Substitutions in a nanobody against a helix-turn-helix DNA binding domain protein

Target, a helix-turn-helix DNA binding domain protein: MHLPGTPGPTLIDIYSALTLEERDALVPHLIGDTSADWLASILRIHGHDVSATTIRTYRRSLRQEGGSSERAA

Starting nanobody, numbered sequentially along the chain: EVQLVESGGGVVQPGGSLRLSCAASGFSISDYGMYWYRQAAGIERELIASIGLNLATYYVDSVKGRFTISRDNSENTMYLQMNSLRAEDTGLYYCASARRLLRIFYNNLDYWGQGTLVTVSS

Predicted starting complex, target first:
């Protein structure tokens, strides 16, 4: 599995350090509606340093990619 | 044999305080993320606080500022200080532990306590 979109280096590093099963479990939380604060906290609790802002920024970039960015004018 | 044993629950008036303890045996909490869940009658068990090896903490919004999670690895015990208690805090409080991140994502934590009852009533 791979991270969709264009993840920044922090998320790439975290994803790379995880087992395949952990990656599969992480992706739905990362791209879904799981609280960014909760997710960042759980990752930090288990040794993966990341901010909620990093997660929110990544989610925003996915919305731009996955949801059409063809805005009228 | 692995056990988590909660204690400190009881009956308290609104605005009161309680301190819950979670004593671990059969393993060292120093390698585990530690978690407090609560379950009110007729509601699914919810995570309310957690604390990591590096002492990083998390609280749900409903308890933030009122509850404080802590751990003492030398005593192999985790704590939850609950202040300014409200009727909606009534429920069964469980401690739990997980070594691996995957356990949290699947809600399949390594070890669970039996729960300690907290009743907040006037």

Every structure and effect on binding described here comes from computation, not from experiment.

Step 1. Problem: With the starting nanobody as the template, what does Gly52Ala in CDR2 do? Solution: It scores below the template and is dropped. Gly52 only grazes the target's Ile45, and with alanine the nanobody cannot be placed reliably on the target. The site may lack room for a methyl group, or may need glycine's backbone freedom.

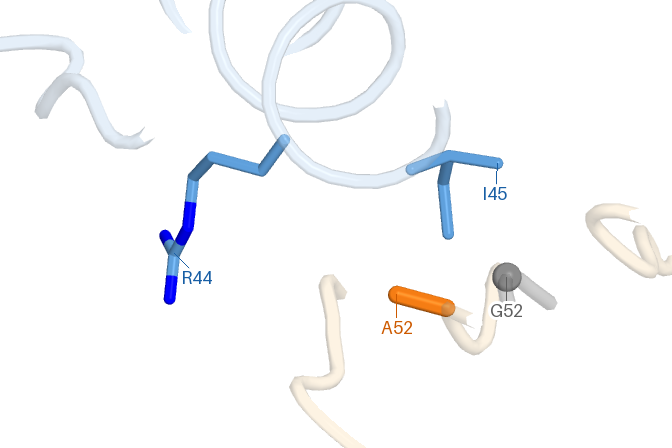
Gly52Ala, with the old residue in gray, the new one in orange and target residues Arg44 and Ile45 in blue. In every panel, a dashed line is a polar contact in that particular model; the discussion ignores those that don't recur across predictions.

Step 2. Problem: How does an aromatic ring fare at the same position, in Gly52Tyr? Solution: The substitution is expected to hurt. Glycine's light touch on the target's Ile45 again gives way to an uncertain binding mode, which suggests that the ring is not accommodated either.

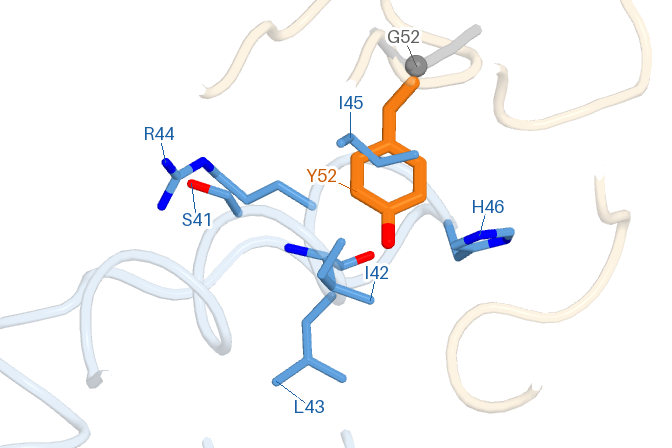
Gly52Tyr laid onto the template's pose, beside target residues Ser41 through His46.

Step 3. Problem: What about the neighbouring CDR2 substitution, Ile51Tyr? Solution: It scores about level with the template, which stays. Isoleucine and tyrosine both merely brush the target's Ile45, so the larger side chain adds no apparent grip.

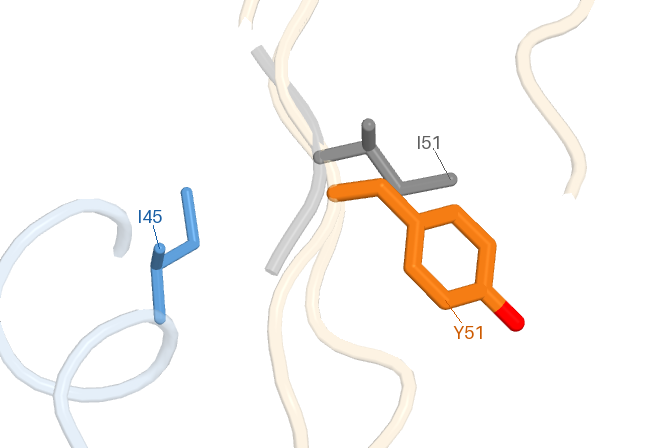
Ile51Tyr with target residue Ile45.

Step 4. Problem: What comes of adding a methyl group in CDR1, with Gly33Ala? Solution: This variant scores above the template and replaces it. Gly33 lightly touches the target's Ile45, while alanine also grazes its His46. Elsewhere, binder Ala56 settles against target Ile45, and the backbone of binder Leu101 hydrogen-bonds to target His46, although Leu101 loses target Ile42 and binder Ile104 loses target Trp38. The benefit may come more from this reseating than from alanine's own contacts.

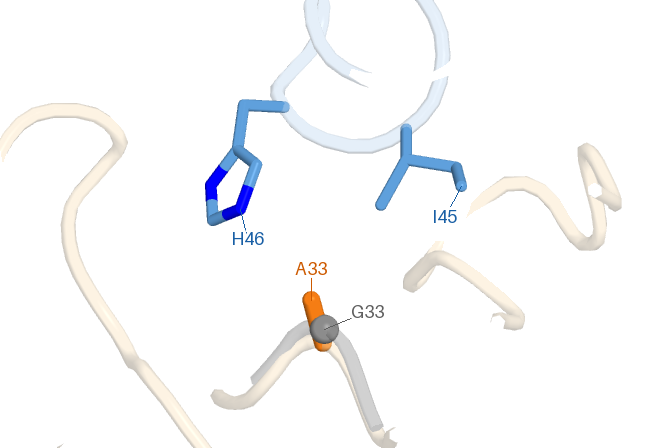
Gly33Ala with target residues Ile45 and His46.

Step 5. Problem: How does the template respond to Thr57Pro in CDR2? Solution: Proline is expected to hurt badly. Thr57 sits at the fringe of the target's Ser41 and Ile45, and the variant has no dependable placement. With so little contact to lose, the likelier cause is that proline, which restricts the backbone and lacks an amide hydrogen, distorts CDR2.

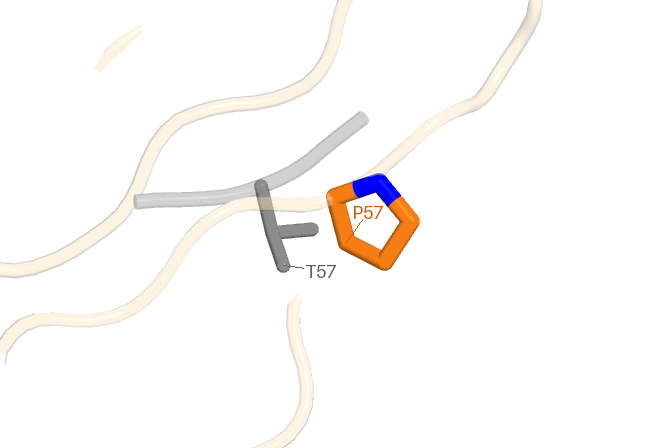
Thr57Pro, with no target residue near enough to be drawn.

Step 6. Problem: What is the effect of a longer, acidic side chain in CDR2, Ser50Glu? Solution: It scores below the template. Serine only skims the target's Ile42 and Ile45, whereas glutamate packs against Ile45 and hydrogen-bonds to the target's Trp38 and Ser41. Binder Tyr35 gains contact with target Ile42, and binder Ile104 takes over from Phe105 against target Trp38. Stripping water from a charge beside this hydrophobic patch may cost more than the new bonds repay.

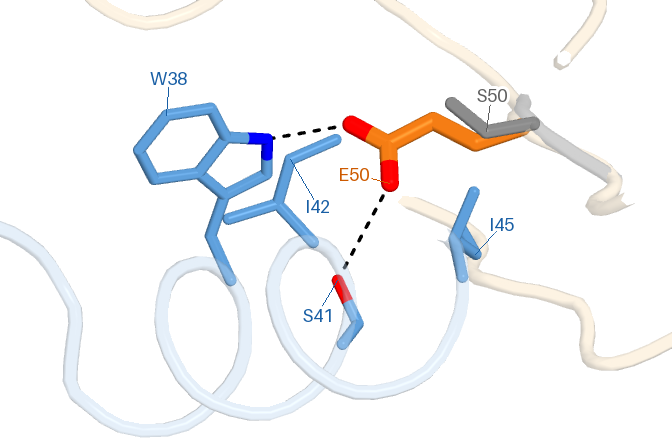
Ser50Glu with target residues Trp38, Ser41, Ile42 and Ile45.

Step 7. Problem: What happens when Phe105Leu trades a ring for a branched chain in CDR3? Solution: Leucine is expected to help, and it joins Ala33 in the template. Phenylalanine lies against the target's Ala25, Leu26, His29, Trp38 and Leu39. Leucine keeps Ala25, Leu26 and His29, and its backbone gains a hydrogen bond to His29. A smaller hydrophobic group may let the loop sit closer to this helix.

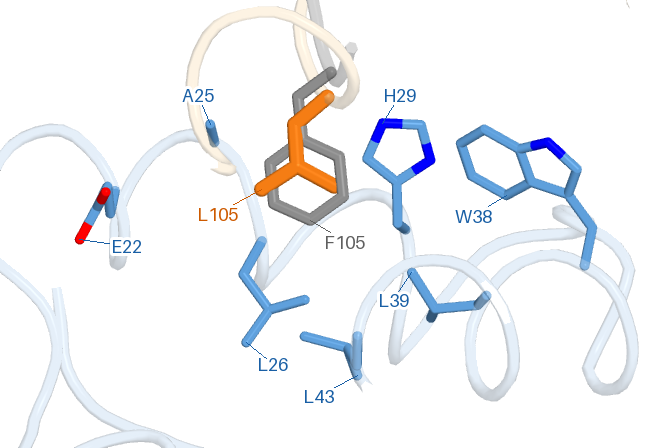
Phe105Leu among target residues including Ala25, Leu26, His29, Trp38 and Leu39.

Step 8. Problem: What does reversing a CDR3 charge with Arg100Glu do? Solution: Little change is expected, and the template keeps arginine. Arg100 is marginally in touch with the target's Glu21, Glu22 and His46, and glutamate only with His46. The position seems too peripheral for its charge to matter much.

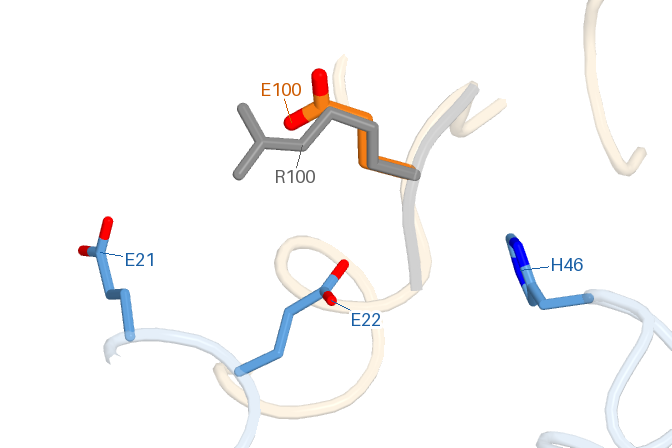
Arg100Glu with target residues Glu21, Glu22 and His46.

Step 9. Problem: How does Tyr35Phe, which removes a hydroxyl in CDR1, compare? Solution: It scores far below the template. Tyr35 hydrogen-bonds to the target's His46, while phenylalanine holds no lasting contact with the target, and binder Ala56 also comes away from target Ile45. Since only the hydroxyl differs, that bond probably anchors this side of the interface.

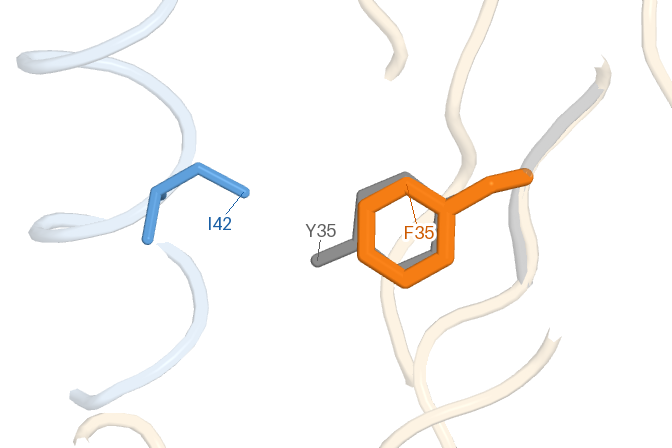
Tyr35Phe near target residue Ile42, with the old binder laid onto the new pose.

Step 10. Problem: What follows from the smaller, more polar side chain of Ile104Thr in CDR3? Solution: The substitution is expected to hurt. Isoleucine rests on the target's Trp38 and Ile42. Threonine keeps Ile42, loses Trp38 and hydrogen-bonds to the target's His46, while binder Leu101 and Leu105 also meet Ile42. These gains apparently fail to replace isoleucine's hydrophobic bulk.

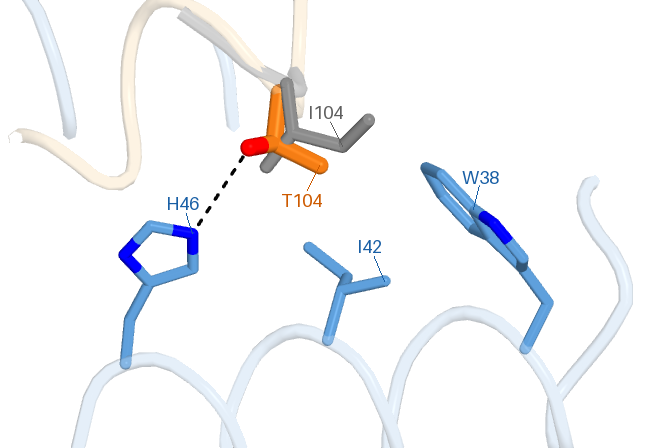
Ile104Thr with target residues Trp38, Ile42 and His46.

Step 11. Problem: How does Gly52Ala fare now that the template carries Ala33 and Leu105? Solution: It scores below this template too. Alanine presses on the target's Ile45, which glycine only grazes, and binder Tyr58 trades target Trp38 for Ile45. Binder Ala56 loses Ile45, and binder Asn54 loses its hydrogen bond to the backbone of target Arg44. The methyl group seems to make its contact by displacing its neighbours.

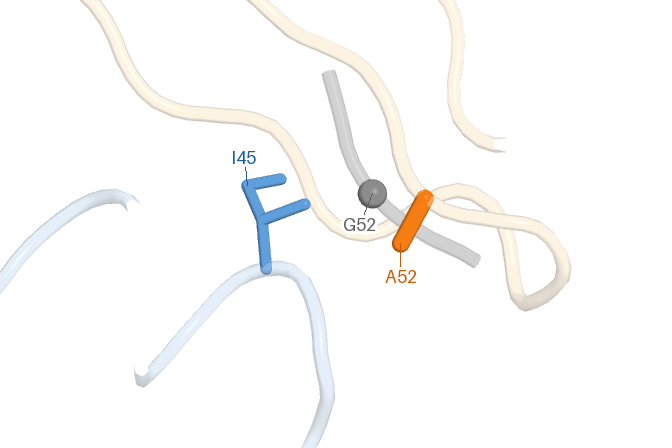
Gly52Ala with target residue Ile45.

Step 12. Problem: What does an acidic residue do in CDR3, in Leu105Asp? Solution: The variant falls far below the template. Leucine packs against the target's Ala25, Leu26 and His29, with a backbone hydrogen bond to His29, but aspartate yields no trustworthy model of the complex. A short, charged group is probably a poor match for this largely nonpolar surface.

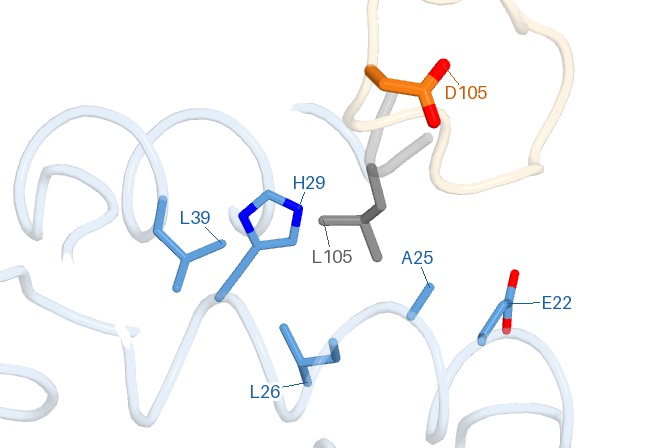
Leu105Asp laid onto the template's pose, with target residues Glu22, Ala25, Leu26, His29 and Leu39.

Step 13. Problem: How does a branched hydrophobic residue do in CDR2, in Gly52Ile? Solution: It is expected to hurt severely. Glycine's faint contact with the target's Ile45 is replaced by no reliable arrangement at all. Alanine, tyrosine and isoleucine all score below glycine, consistent with a need for space or backbone freedom here.

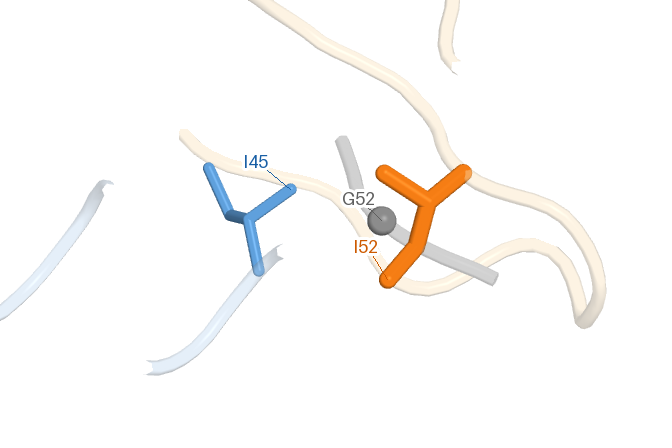
Gly52Ile with target residue Ile45.

Step 14. Problem: What comes of lengthening a CDR2 amide with Asn54Gln? Solution: It scores about the same, so the template stands. Asparagine's hydrogen bond to the backbone of target Arg44 disappears, and glutamine finds no stable partner. Binder Ala56 gains contact with Arg44, though the lost bond may simply be worth little.

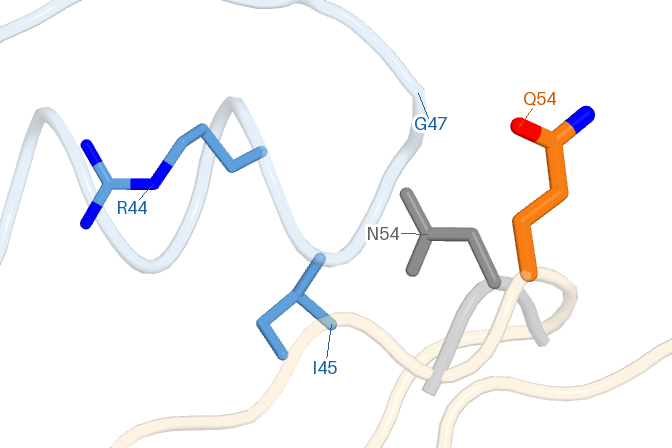
Asn54Gln with target residues Arg44, Ile45 and Gly47.

Step 15. Problem: What is the effect of Leu102Asp in CDR3? Solution: It scores above the template and is carried forward. Both side chains lie against the target's Glu21 and Glu22, and aspartate brings like charges together, so its own contacts do not explain the result. The benefit may lie nearby: binder Leu101 gains packing with target Leu18 and Glu22, and binder Ile104 with target His46, although Leu101 gives up its backbone hydrogen bond to His46.

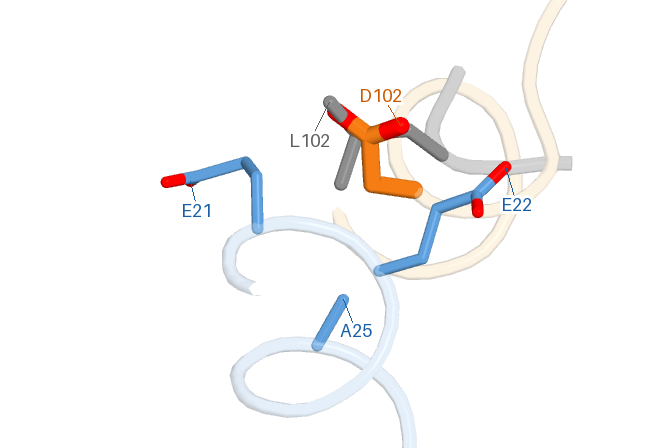
Leu102Asp with target residues Glu21, Glu22 and Ala25.

Step 16. Problem: With Asp102 in the template, what does Asn54Gln do? Solution: It is expected neither to help nor to hurt, and asparagine stays. Glutamine again loses the hydrogen bond to the backbone of target Arg44 and forms no lasting contact, which supports a minor role for that bond.

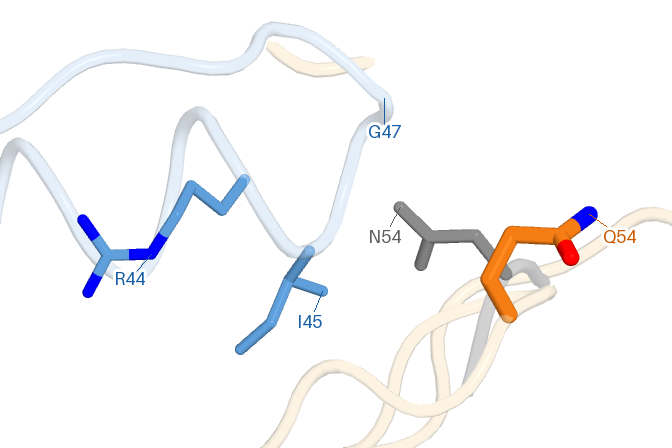
Asn54Gln beside target residues Arg44, Ile45 and Gly47.

The best design of the series carries Gly33Ala, Leu102Asp and Phe105Leu. It scores far above the starting nanobody, and its interface is predicted with confidence.

Its sequence: EVQLVESGGGVVQPGGSLRLSCAASGFSISDYAMYWYRQAAGIERELIASIGLNLATYYVDSVKGRFTISRDNSENTMYLQMNSLRAEDTGLYYCASARRLDRILYNNLDYWGQGTLVTVSS

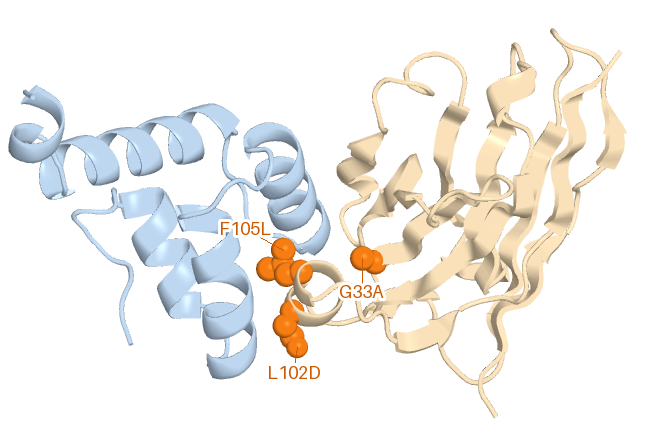
The whole final complex, with the target in pale blue, the binder in pale orange and the side chains that differ from the start as orange spheres.

Against this target, the predictions favor hydrophobic packing across its helices, secured by well-placed hydrogen bonds. In the binder's CDR3, Leu101 covers target Leu18, Glu22, Leu43 and His46, Ile104 meets target Ile42 and His46, and Leu105 lies on target Ala25, Leu26, His29 and Trp38. Binder Tyr106 adds a hydrogen bond to the backbone of target Ala25. Leucine is preferred to phenylalanine at binder position 105, and isoleucine to threonine at 104. Aspartate is preferred to leucine at 102 despite the nearby target glutamates, a result that offers no general rule about charge.

In CDR1, the predictions favor tyrosine at 35, for its hydrogen bond to target His46, and alanine at 33 against the same histidine. In CDR2 they favor glycine at 52, with binder Ser50 and Ala56 packed against target Ile45 and binder Tyr58 against target Trp38 and Ser41. Binder positions 51, 54 and 100 tolerate the substitutions tried. The changes to avoid, as modelled, are a side chain at 52, proline at 57, an acidic residue at 50 or 105, a small polar residue at 104 and loss of the hydroxyl at 35.